Student: Which surface of the target does this binder cover? The target is a STAS domain-containing protein from Streptomycetaceae: MTPDPYPPPELTLTVQAADARTLRLAIHGYLDYDTSSEFTPAVDEVLDAHAERHGPVLRHLHLDWTDLTAFDSSGLSALLALRRHTHPAGITLHLHHQPTYFSRLVEVTGVMGHLTQHAHGTGSPEAALP

The starting design is an 88-residue minibinder: MRKERDKERIRRSLERFREIVERYEKNPNDATRNAVLIFGSFLLHDMIKVLVDNPEERKKYEEKLLEAVDSKSPAALIAAIREVLKNN

Predicted structure:
Amino acid sequence: MTPDPYPPPELTLTVQAADARTLRLAIHGYLDYDTSSEFTPAVDEVLDAHAERHGPVLRHLHLDWTDLTAFDSSGLSALLALRRHTHPAGITLHLHHQPTYFSRLVEVTGVMGHLTQHAHGTGSPEAALP
Amino acid sequence: MRKERDKERIRRSLERFREIVERYEKNPNDATRNAVLIFGSFLLHDMIKVLVDNPEERKKYEEKLLEAVDSKSPAALIAAIREVLKNN
């Protein structure tokens, strides 16, 4: 067995776009049982920085899954925790490029409640939606 | 070995999945069915990634996963999980 020389950070968030009411984050790496405890603090740091810059006026938080390598039930719990945080603040959570089975699972079970999912590969300018 | 640690994770998830299925079987309703579908879908997806090396078999199981979710079928999901275990 040969171990990896060193792994990259297992979970990383990058800001793709921001204005006073809209924030778009790309999720990189793993959102799973190993990293799920790091997710909410990482998002909270970004949200706090946004509120410091613009005030507490954020309305839309977009999560881009394109570079997400792994996601499991612990990751889902972290997303639900994020929604529990953002929903009372009036922040709509948007998912982009999530796996098809997850989109179907959310649709058939309602597990995420009021979650805006964007169709994979549509090319729609959904980032313009409030 | 990374693969052996991943297999132990899957063993624990299977044990928890068994409990979730038992609750569904004893009291079938939308909540218990959804628990099976949710936990089982993540479990099967993880099992495919960790246990199935053949790309064509991965595609087969990924299709079974999607079909089980679309049909809201705990039975189809359970059968797919058992099939992966049997062959891997």

Tutor: Its second and third helices cover a largely hydrophobic patch that includes the target's Phe71, Leu76, Tyr101, Phe102 and Leu105. All structures and outcomes here are computed, not measured, so real binding may differ.

Student: With that design as the baseline, what does His45Val + Leu65Phe do to the binder?

Tutor: His45, on helix 2, and Leu65, on helix 3, both rest against target Tyr101. The mutant comes out behind in the prediction. Both replacements still touch that ring, but binder Ser41 and Leu66 lose it, suggesting disturbed packing.

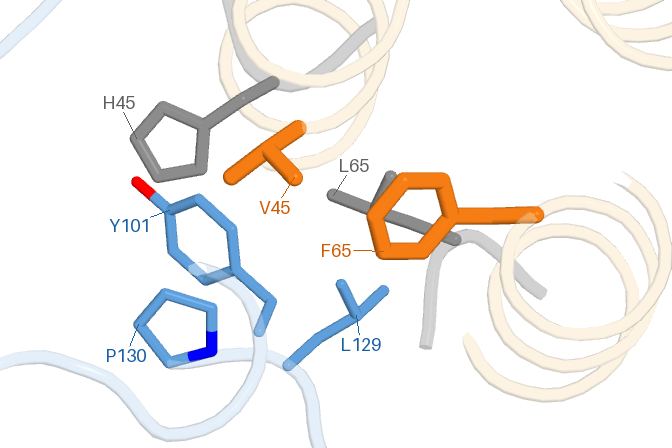
His45Val + Leu65Phe beside target Tyr101, with old side chains gray, new ones orange and target residues blue. In every panel, a dashed line is a polar contact in that particular model; only those that persist from model to model count as bonds in the text.

Student: And Leu65Phe alone, at that same Tyr101 contact?

Tutor: It also falls behind. Phe65 keeps the contact, but binder Ser41 loses target Tyr101 and binder Leu66 loses target Thr100. The bulkier ring probably crowds its neighbours.

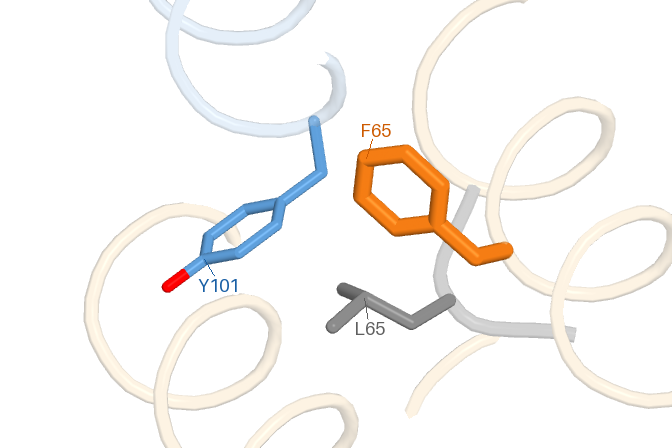
Leu65Phe beside target Tyr101.

Student: What about His45Phe + Leu66Tyr?

Tutor: Both original residues touch target Tyr101, and Leu66 also meets target Thr100. The prediction puts this mutant behind. Those contacts persist and Tyr66 adds target Arg104, but binder Phe42 loses target Ser73. The larger rings may fit awkwardly, though either edit could be responsible.

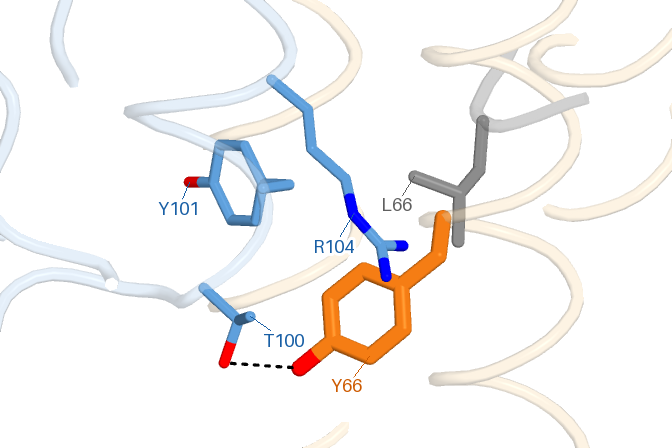
Leu66Tyr with target Thr100, Tyr101 and Arg104.

Student: How does Phe39Ser + His45Asp fare?

Tutor: On helix 2, Phe39 grazes target Ser73, while His45 lies against target Tyr101. This mutant comes out ahead and becomes the baseline. Ser39 stays marginal, whereas Asp45 keeps the tyrosine contact and adds a hydrogen bond. A carboxylate suits a tyrosine hydroxyl, which plausibly explains the gain, although Ser39 may contribute.

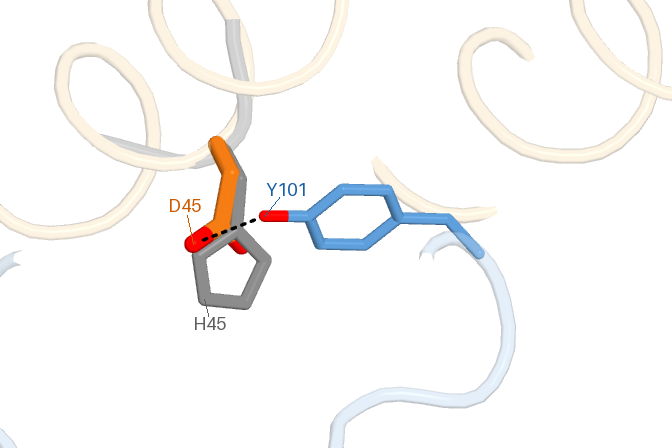
His45Asp beside target Tyr101, with the old binder laid onto the new pose.

Student: What happens with Ile38Leu?

Tutor: In the baseline, Ile38 on helix 2 contacts target Leu105 and Val111. Leucine comes out ahead in the prediction and is carried forward. It also reaches target Leu76 and Thr109, and binder Ser41 picks up target Leu105. Branching farther from the backbone seems to fit this hydrophobic surface better.

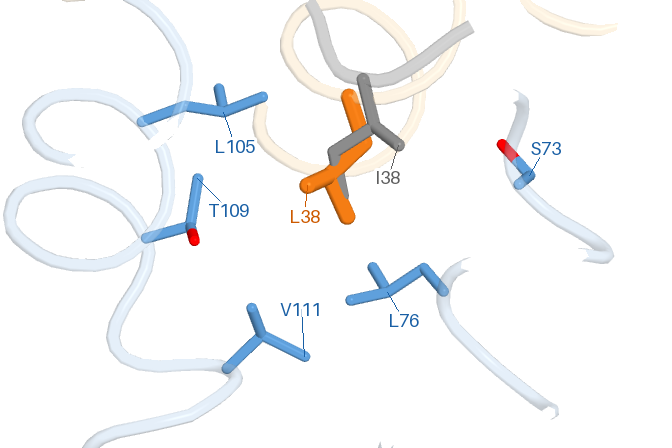
Ile38Leu among target Leu76, Leu105, Thr109 and Val111.

Student: And Arg23Glu + Asp46Phe + Lys72Ala?

Tutor: Arg23 on helix 1 has no lasting contact, Asp46 on helix 2 brushes target Ala70, and Lys72, in a loop, leans on target Val108. The mutant moves ahead, so all three edits join the baseline. Glu23 and Ala72 make no stable contact, but Phe46 settles onto target Thr69 and Ala70. Helix 1 also gains: its Asp6 meets target Tyr30, and its Arg9 forms salt bridges with target Asp32 and Asp34, although its Arg16 loses one with target Asp72. The new ring may help seat the binder, but this mutant alone cannot assign credit.

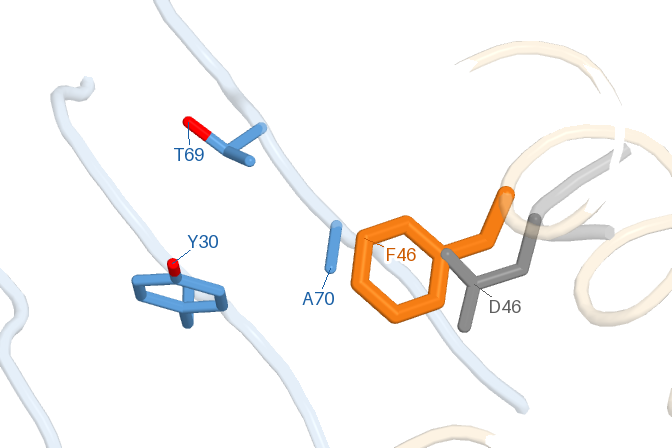
Asp46Phe with target Tyr30, Thr69 and Ala70.

Student: What does Arg12Asp + Arg16Glu do?

Tutor: On helix 1, Arg12 forms a salt bridge with target Asp34, and Arg16 lies against target Tyr33. The pair comes out behind. Neither new residue holds a contact, probably because this acidic stretch of the target repels carboxylates.

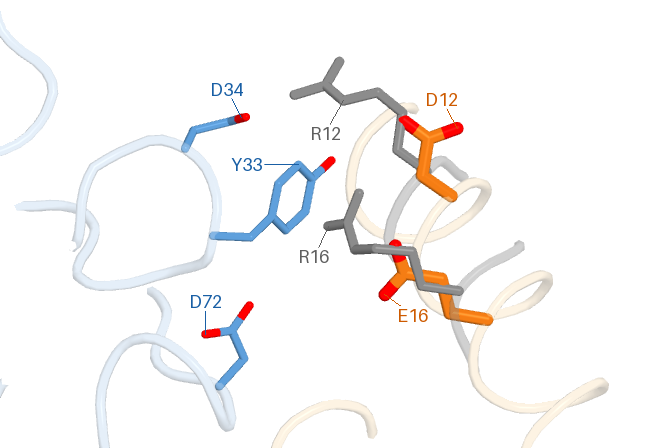
Arg12Asp + Arg16Glu near target Tyr33, Asp34 and Asp72.

Student: And Glu8Ala, on the same helix?

Tutor: Glu8 has no regular partner on the target. The mutant comes out about level, and the baseline stays. Alanine finds no partner either, so the position appears to matter little.

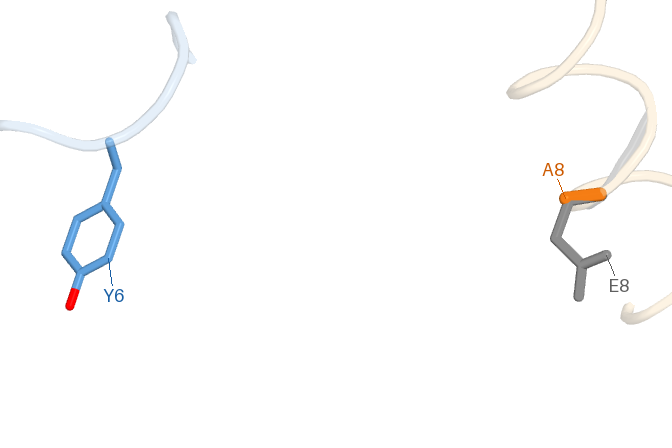
Glu8Ala with target Tyr6.

Student: How about Arg5Phe + Asn34Ile?

Tutor: Arg5 on helix 1 skims target Pro7. Asn34 on helix 2 touches target Thr109 and hydrogen-bonds to its backbone. In the prediction, this mutant lands behind. Phe5 gains target Glu10 and Tyr30, while Ile34 stays against the threonine without the hydrogen bond. That loss may outweigh the new packing, though the edits are not separated.

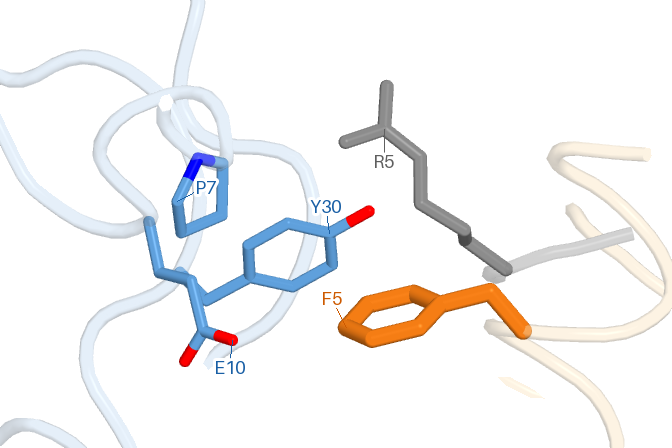
Arg5Phe with target Pro7, Glu10 and Tyr30.

Student: What comes of Glu8Ala + Phe46Met?

Tutor: Glu8 is unengaged, while Phe46 covers target Thr69 and Ala70. The mutant ends up behind. Met46 retains only the alanine contact. Since Glu8Ala alone is neutral, the likely cause is trading a broad ring for a narrow, flexible chain.

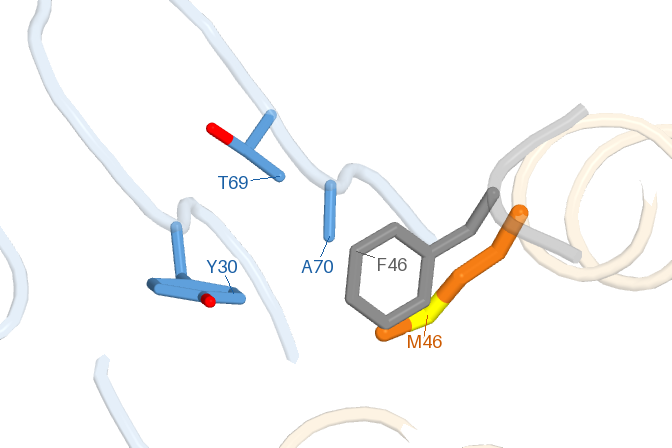
Phe46Met with target Tyr30, Thr69 and Ala70.

Student: And Phe46Asp, restoring the starting residue?

Tutor: This replaces only the ring lying on target Thr69 and Ala70, and it comes out behind. Asp46 holds neither residue, binder Asp6 loses target Tyr30, and binder Arg9 loses its salt bridges. That supports Phe46 as a source of the earlier gain, apparently by helping helix 1 engage as well.

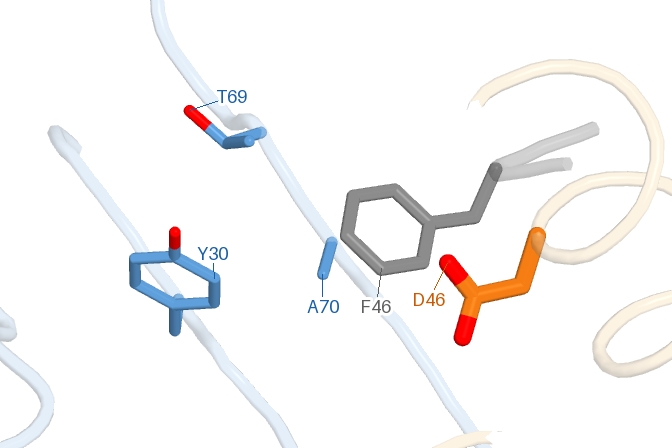
Phe46Asp with target Tyr30, Thr69 and Ala70.

Student: What about Asn34Arg + Phe42Ile?

Tutor: Asn34 bonds to the backbone of target Thr109. Phe42, on helix 2, nestles among target Phe71, Asp72, Ser73, Leu76, Tyr101, Phe102 and Leu105. The prediction places the mutant behind. Ile42 reaches only Phe71, Asp72 and Leu76 of that group, and the hydrogen bonds from binder positions 34 and 45 disappear. Isoleucine probably underfills the pocket, but Arg34 may share the blame.

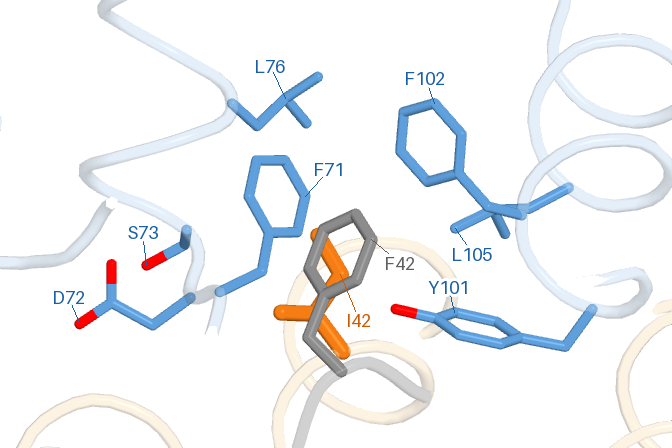
Phe42Ile among target Phe71, Leu76, Tyr101, Phe102 and Leu105.

Student: How does Arg16Phe + Lys49Glu do?

Tutor: Arg16 contacts target Tyr33, and Lys49 on helix 2 just reaches target Leu68 and Thr69. This one falls behind the baseline. Neither replacement stays in contact. Losing the tyrosine packing may matter, as may making the binder more negative near an acidic surface.

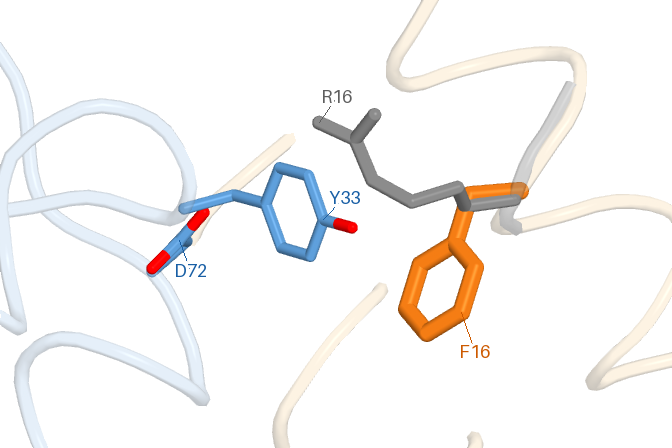
Arg16Phe near target Tyr33 and Asp72.

Student: And Arg9Val + Arg16Phe + Leu65Ile?

Tutor: Arg9 lies on target Tyr30 and pairs with target Asp32 and Asp34. Arg16 touches target Tyr33, and Leu65 touches target Tyr101. Together the edits come out behind. Val9 merely grazes target Asp32, Phe16 disengages, and Ile65 keeps its contact. The lost salt bridges are a plausible cause, though no edit is isolated.

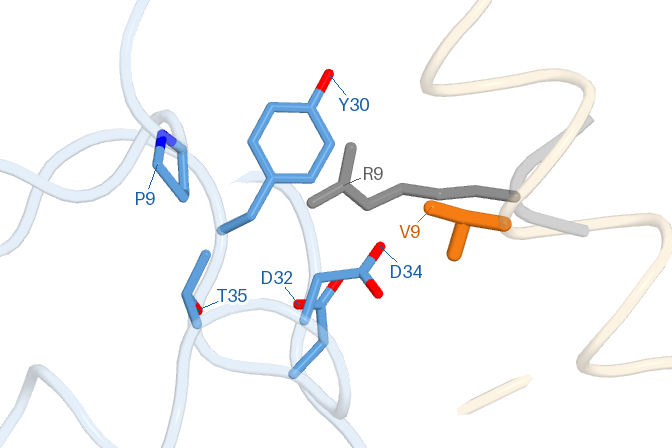
Arg9Val with target Tyr30, Asp32 and Asp34.

Student: What does Asp45Leu do?

Tutor: Asp45 sits against target Tyr101 and hydrogen-bonds to it. The mutant comes out far behind in the prediction. Leucine still touches the tyrosine and adds target Pro99, but cannot form the bond. With side chains so similar in shape, the polar interaction is probably what counts.

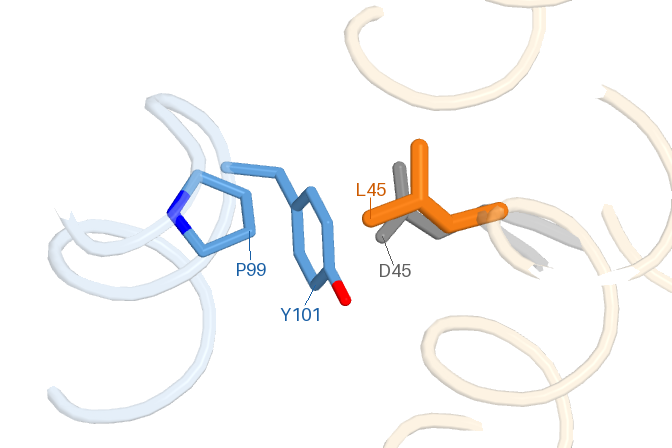
Asp45Leu beside target Pro99 and Tyr101.

Student: And Ala76Gly?

Tutor: Ala76, on helix 4, lies outside the interface. The result is roughly a tie, so the baseline stands. Glycine makes no contact either. A backbone hydrogen bond appears between binder Asp70 and target Arg104, without evident benefit.

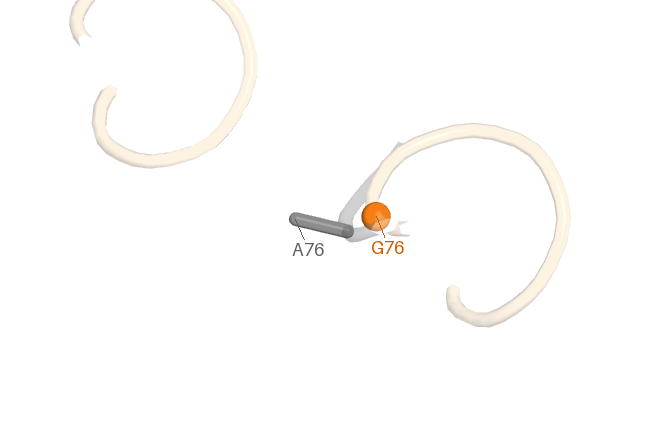
Ala76Gly, with no target residue close enough to draw.

Student: Which design is best overall?

Tutor: The one carrying Arg23Glu + Ile38Leu + Phe39Ser + His45Asp + Asp46Phe + Lys72Ala: MRKERDKERIRRSLERFREIVEEYEKNPNDATRNAVLLSGSFLLDFMIKVLVDNPEERKKYEEKLLEAVDSASPAALIAAIREVLKNN

It comes out far ahead of the start, with a confidently predicted interface.

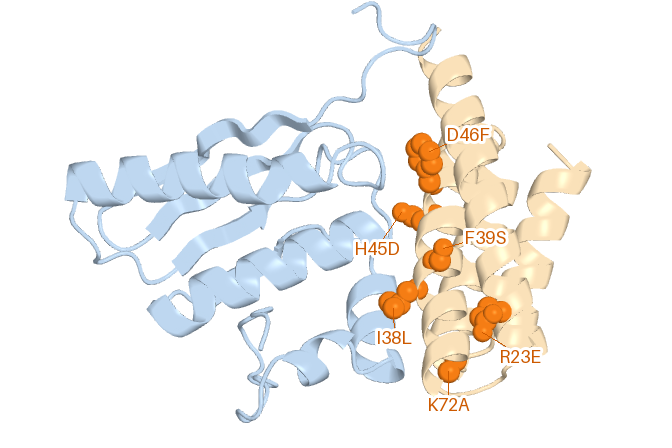
The final complex, with the target pale blue, the binder pale orange and changed side chains as orange spheres.

Student: So what does this target want from a binder?

Tutor: The predictions favor a hydrophobic face on helix 2: Phe42 in the central pocket, Leu38 against target Leu76 and Leu105, and Phe46 over target Thr69 and Ala70. Beside these they favor hydrogen-bonding side chains, most clearly Asp45 for target Tyr101, and more tentatively Asn34 for the backbone of target Thr109.

On helix 1, they favor arginines at 9, 12 and 16 facing the target's acidic loop from Tyr30 to Asp34, although that evidence comes from combined edits. On helix 3, Leu65 and Leu66 flank target Tyr101, Val69 covers target Leu105, and Asp70 pairs with target Arg104.

They argue against a hydrophobic residue at binder position 45, extra bulk around target Tyr101, giving up the rings at 42 or 46, and acids in place of the interface arginines.